# Varying a minibinder against a bacterial MBG domain-containing protein

The target was a bacterial MBG domain-containing protein: MSNTGALVVSFDERGLGNTNIDYTLRADATATYACINGGGNHPQAANKETVNGAVSASGSFEPKNGRVVASLSGGPISAGSFSCPNGQRLVLAAVSYTNVVLTDTTNGVSTSVANASRTFFAV

The starting design was an 86-residue minibinder: VTESDFEYSYEFRVKSVEDFYRKIDEAFERFKKFPGKGVVLIEEQGNQIRGTMDFGGDEALFILDKEKLILTAYAKSEGDLDIILQ

Predicted complex (target, then binder):
Amino acid sequence: MSNTGALVVSFDERGLGNTNIDYTLRADATATYACINGGGNHPQAANKETVNGAVSASGSFEPKNGRVVASLSGGPISAGSFSCPNGQRLVLAAVSYTNVVLTDTTNGVSTSVANASRTFFAV
Amino acid sequence: VTESDFEYSYEFRVKSVEDFYRKIDEAFERFKKFPGKGVVLIEEQGNQIRGTMDFGGDEALFILDKEKLILTAYAKSEGDLDIILQ
């Protein structure tokens, strides 16, 4: 999990040839957005929104000695139409990622990754 | 793939995380005797290291509990599990 609330999955794949390998990362995401005033006060529970969506990321990596060690990052999902009144700042308060799957699409190999979550502000 | 995709499993104790990687590599070498391209995809998250092995459409899954040093190997057939257990 990055400091910005993005999902980050690190991996190590072996037994590869010398062609580039394509990967995809997919997950279901839940994000809670909140409004805080410009003075940094704690968000009020009533001025927040939870959004749901999917994240995806892809990358292509060249193997070194038949091995790729890399990572992929996706999200966080946007707040959508949720916005804050004048004088307040939109912040990401929490994220959760489930059904996280990393796929080597070149070789047709996928693995489920453990759920991830983080809270940035108590709301 | 998840643990529930496999019908056969066996638990091992390992000496260390390095011993886990050695056991995966040894199992992969035994499977490379079959026709087809084989790969091992490893990822680590939290207290687990997970290794998915694929060779010609057959799959195996290895999960290490890093704290307890318990490795669970999953296979889709008894024959694949026998190969892992060698």

Nothing here was measured, and every structure and outcome is a computed prediction.

## The binder's second strand and first helix

The first trial changed V to T at position 39 of the binder, and it ranked lower than its parent, the best design so far. V39, on the second strand, had rested against the target's N107 and V109, whereas the variant could not be placed reliably on the target. Threonine trades a methyl group for a hydroxyl, and the starting design may have been unable to spare that nonpolar contact.

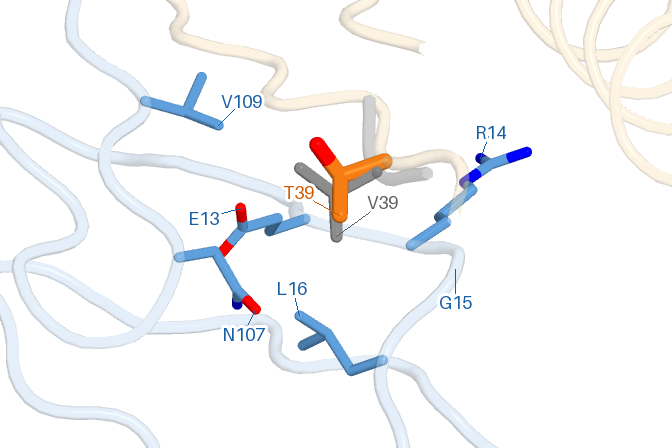
V to T at position 39, with the old side chain in gray, the new one in orange, and target residues including N107 and V109 in blue. Each close-up shows one of several predicted models, with close polar atoms joined by dashes; only those that persist from model to model count as bonds in the text.

Next came Y to W at position 21 together with V to I at position 40, which left the ranking about level. Binder Y21 had grazed target R14, and tryptophan only brushed R14 and D12. Position 40 kept its backbone hydrogen bond to R14, a bond that uses no side-chain atoms. Despite new contacts from binder F28 and T52, neither change was kept.

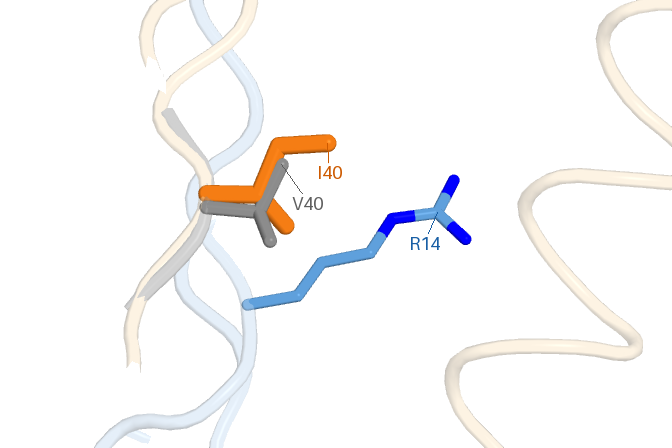
V to I at position 40, beside target R14.

Changing V to S at position 39 was predicted to destabilize the complex. No dependable binding arrangement emerged. Serine is smaller and more polar than valine, so it probably offered little to replace the packing against target N107 and V109.

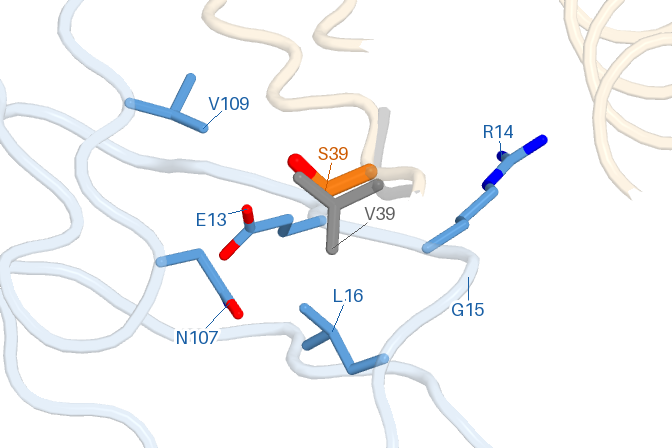
V to S at position 39, with target E13 through L16, N107 and V109.

A trial combining D to K at position 25 with L to E at position 41 ranked lower, and its placement was uncertain. In the parent, D25 formed a salt bridge with target R14, while L41 nestled among target F11, E13, L102 and V109. Lysine would face another positive charge, and glutamate would enter a largely nonpolar patch beside an acid. Either could have caused the drop.

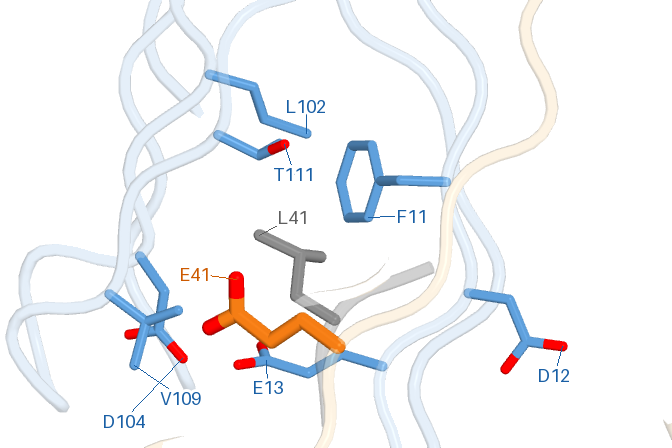
L to E at position 41, laid onto the parent's pose near target F11, E13, L102 and V109.

With V to E at position 40, the design ranked below the parent. V40 had paired its backbone with that of target R14, but the variant had no clear binding mode. Glutamate can make the same backbone bond, so the cost may have come from its charge or its weaker preference for strands.

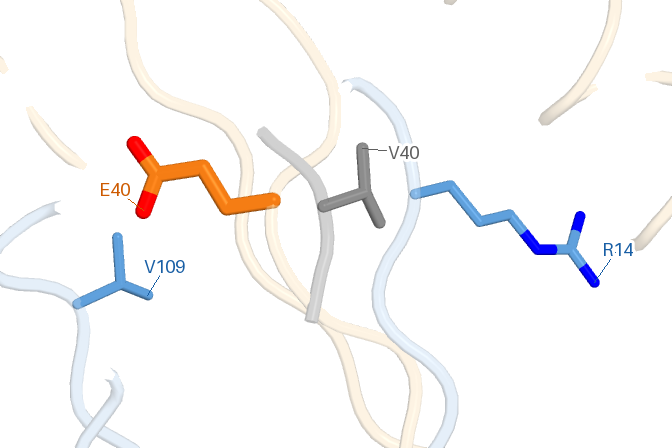
V to E at position 40, overlaid on the parent's pose with target R14 and V109.

On its own, L to K at position 41 was predicted to destabilize the complex, whose geometry became uncertain. Leucine had lain against the target's F11, L102 and V109. That hydrophobic patch probably offers little compensation for stripping water from a charged group, a reading that also fits the earlier glutamate variant.

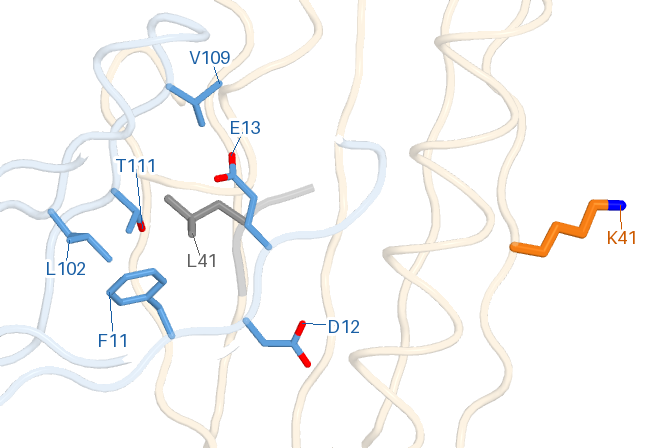
L to K at position 41, superimposed on the parent's pose among target residues including F11, L102 and V109.

## The third strand

The change of G to A at position 51 ranked far higher, and this design became the parent. Neither residue made a consistent contact with the target, and binder V39 and E43 actually eased away from target V109 and F11, respectively. The contacts therefore did not explain the gain. Glycine is flexible and generally unfavorable in strands, so alanine may have steadied the sheet that carries the binding surface.

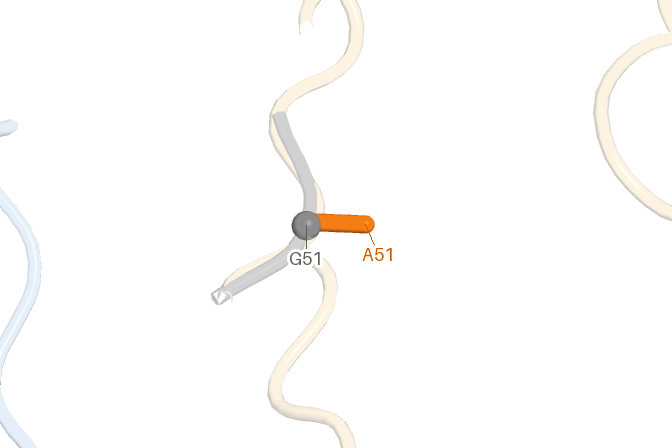
G to A at position 51, with no target residue near enough to show.

## Along the second strand and its neighbors

Pairing V to F at position 39 with E to W at position 43 gave a design that ranked lower. Where valine had made only glancing contacts, phenylalanine pressed against target G15, L16, N107 and V109. Tryptophan kept glutamate's contact with target V113 and added F11 and T111. However, binder V1 lost its hydrogen bonds to target S110 and S112, suggesting that the added bulk disturbed the fit elsewhere.

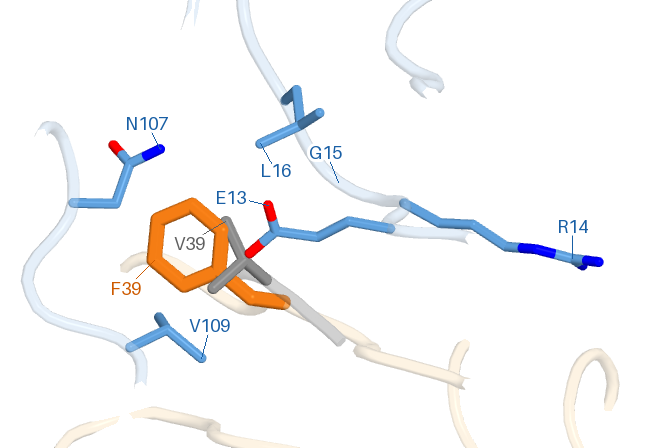
V to F at position 39, with target residues including G15, L16, N107 and V109.

The next trial, I to Y at position 42, was predicted to destabilize the complex. Both residues made a backbone hydrogen bond with target D12 and lay against D12 and R14, so the contacts gave no clear reason. Isoleucine's compact, branched shape may simply have suited this strand position better.

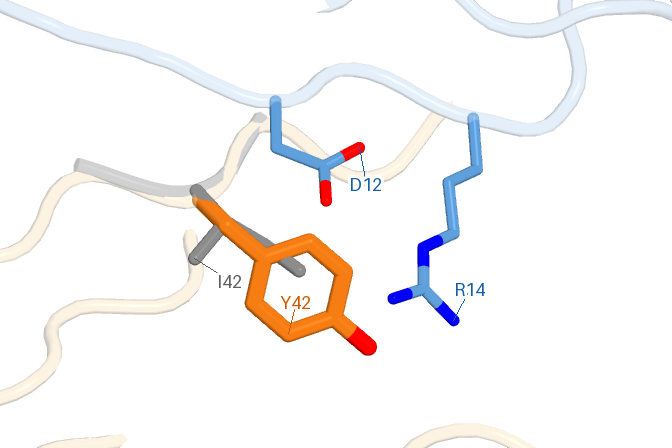
I to Y at position 42, next to target D12 and R14.

Together, F to W at position 28 and L to I at position 41 ranked far lower. On the binder's first helix, position 28 shifted its contact from target G15 to R14. Isoleucine kept leucine's partners, target F11, E13, L102 and T111, but binder I42 lost its packing against D12 and R14. The larger ring or the altered branching could have displaced it, and the trial did not separate the two.

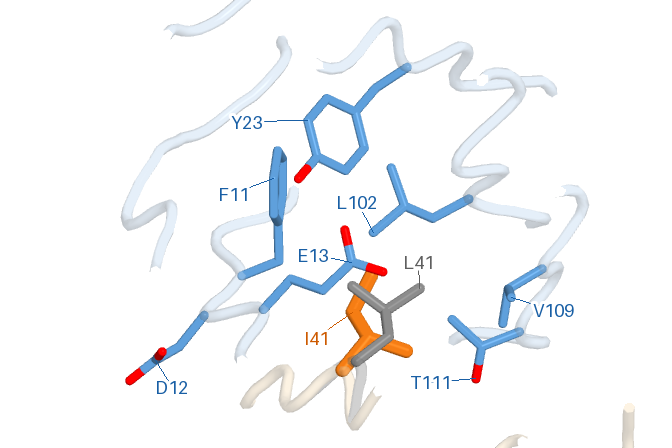
L to I at position 41, among target residues including F11, E13, L102 and T111.

Combining V to S at position 39 with R to K at position 50 was predicted to destabilize the complex greatly, and the binder could not be positioned with any certainty. In the parent, V39 had skimmed the target around G15 and V109, while R50 hydrogen-bonded to the backbone of target S112. The shorter lysine might have missed that bond, though serine alone had already lowered the starting design's rank.

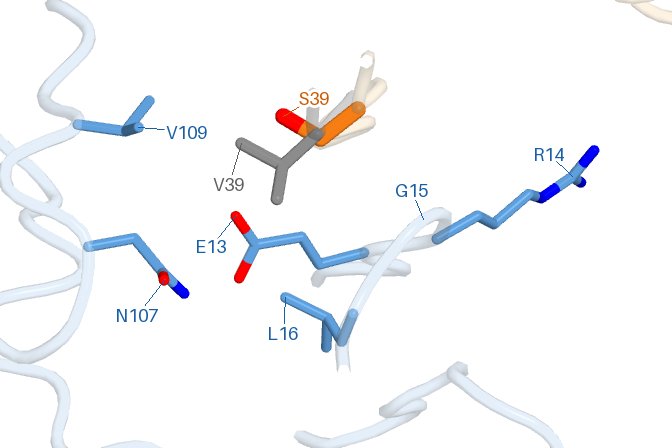
V to S at position 39, shown with target E13 through L16, N107 and V109.

Changing E to D at position 44 ranked lower. Both acids only grazed target S10, while binder V1 lost a hydrogen bond to target S110. The local contacts did not account for the result, but aspartate is a poorer strand former and may have unsettled the backbone.

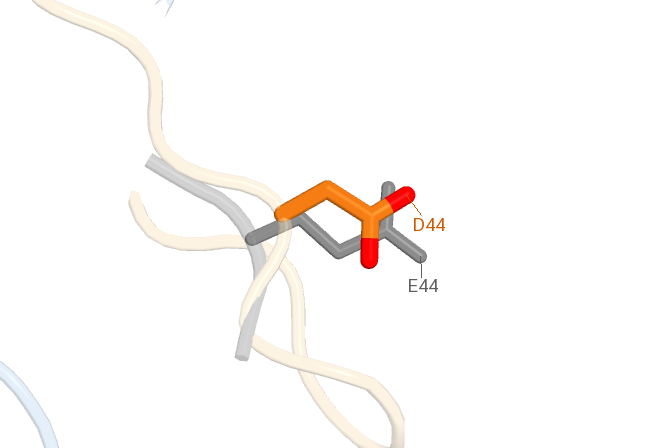
E to D at position 44, with no target residue within drawing distance.

The design with Q to Y at position 45 ranked far below the parent. Glutamine had rested against target V113, whereas tyrosine lay against A114. Binder E43 also lost its contact with V113, and binder V1 lost a hydrogen bond to target S110. A rigid ring seemed to fit this target loop less well than a slender, flexible amide.

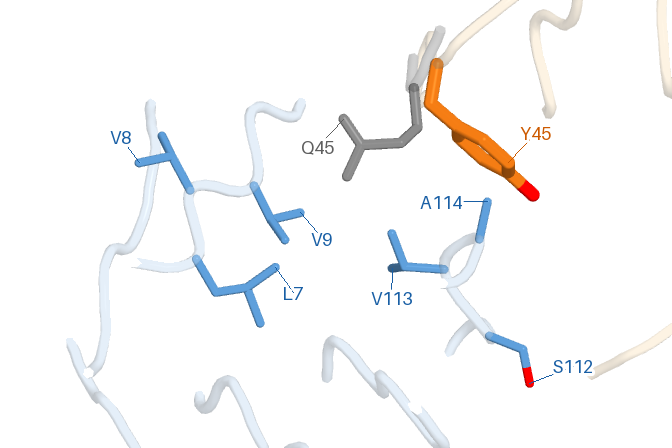
Q to Y at position 45, with target L7 through V9 and S112 through A114.

A change of G to V at position 38 was predicted to stabilize the complex and was carried forward. Valine, like glycine, made only faint contact with target R14 and G15, so new packing against the target did not explain it. Valine strongly favors strands and may have helped hold the second strand in its binding shape.

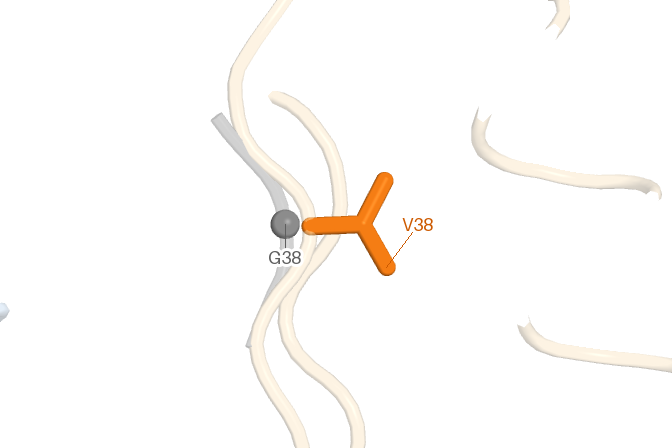
G to V at position 38, with no target residue close enough to appear.

## Across the binder's sheet

The trial joining E to A at position 43 with L to F at position 61 ranked higher and supplied the next parent. Glutamate had leaned on target V113, while alanine only skimmed the area around F11, L102 and V113. On the fourth strand, phenylalanine brushed target T111 and S112, where leucine had made no lasting contact.

Elsewhere, binder T2 gained a hydrogen bond to target S112, and binder F28 and V39 settled against target R14 and E13, respectively, although binder R50 lost its bond to the S112 backbone. Removing a charge beside a nonpolar patch may have allowed a closer fit, but neither change was tested alone.

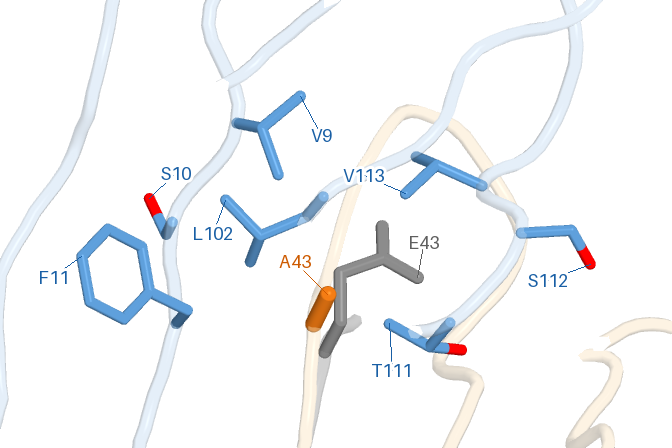
E to A at position 43, with target residues including F11, L102, T111 and V113.

Changing F to R at position 61 made little difference to the ranking, and phenylalanine stayed. Arginine lightly touched target S110 and S112 in place of T111 and S112. Binder V1 lost its hydrogen bonds to that strand, while binder E3, R50 and T52 gained contacts along it. These shifts may have balanced out, and an aromatic ring did not appear essential here.

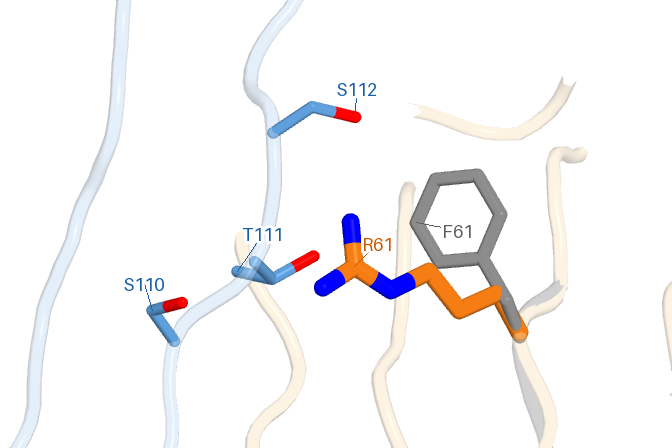
F to R at position 61, near target S110, T111 and S112.

Applied to this parent, V to T at position 39 ranked about the same and was not adopted. Valine had contacted target E13 and V109, whereas threonine sat against G15, and binder T52 lost its packing with V109. The same change had lowered the starting design's rank, so the intervening changes may have made the interface more tolerant.

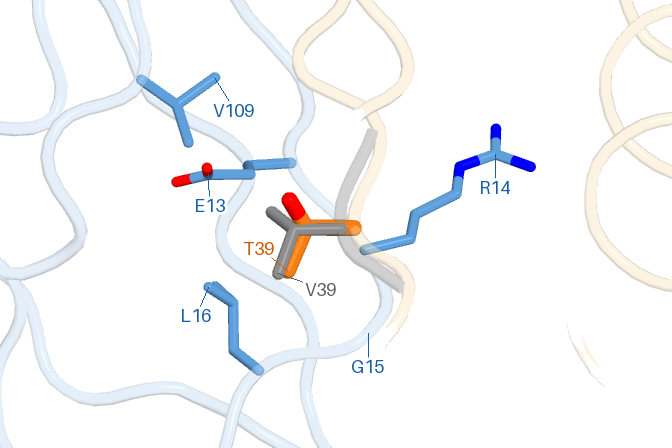
V to T at position 39, alongside target E13 through L16 and V109.

With E to I at position 44, the predicted stability of the complex was essentially unchanged, and the parent was retained. Both residues formed a backbone hydrogen bond with target S10, although binder Q45 lost contact with target L7. Taken with the aspartate result, this suggested that suitability for a strand mattered more here than charge.

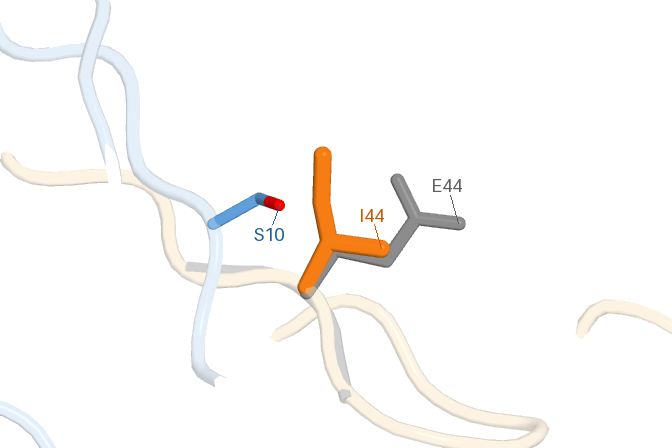
E to I at position 44, beside target S10.

## The whole interface

The best design ranked far higher than the start. It carried G to V at position 38, E to A at position 43, G to A at position 51 and L to F at position 61, and its interface was predicted with confidence.

Its sequence was: VTESDFEYSYEFRVKSVEDFYRKIDEAFERFKKFPGKVVVLIAEQGNQIRATMDFGGDEAFFILDKEKLILTAYAKSEGDLDIILQ

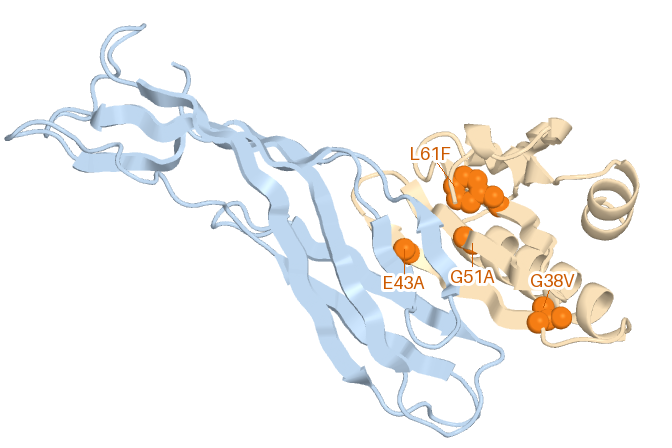
The final complex, with the target in pale blue, the binder in pale orange and the side chains that differ from the start as orange spheres.

The predictions favored a binder that pairs strand to strand with this target. The backbones of binder V40, I42 and E44 bonded to target R14, D12 and S10, while binder V1 bonded to target S110 and S112. Support for the sheet appeared to matter too, since alanine at 51 and valine at 38 each ranked above glycine with little or no target contact.

Among side chains, the favored design placed leucine at 41 against the target's F11, L102 and V109, and valine at 39 beside it, with threonine tolerated only in the later parent. Aspartate at 25 and phenylalanine at 28 met target R14. Glutamine at 45 lay against target L7, V9 and V113 and bonded to the backbone of A114 and N115, while arginine at 50 engaged S112 and V113. Alanine served at 43, and position 61 accepted phenylalanine or arginine.

The predictions argued against charge at 40 or 41, serine at 39, aspartate at 44 and tyrosine at 42 or 45. Larger aromatics at 28, 39 and 43 and lysine at 25 also appeared in lower-ranked designs, though only alongside other changes. Overall, they favored a well-supported pairing strand with compact, nonpolar side chains at its center.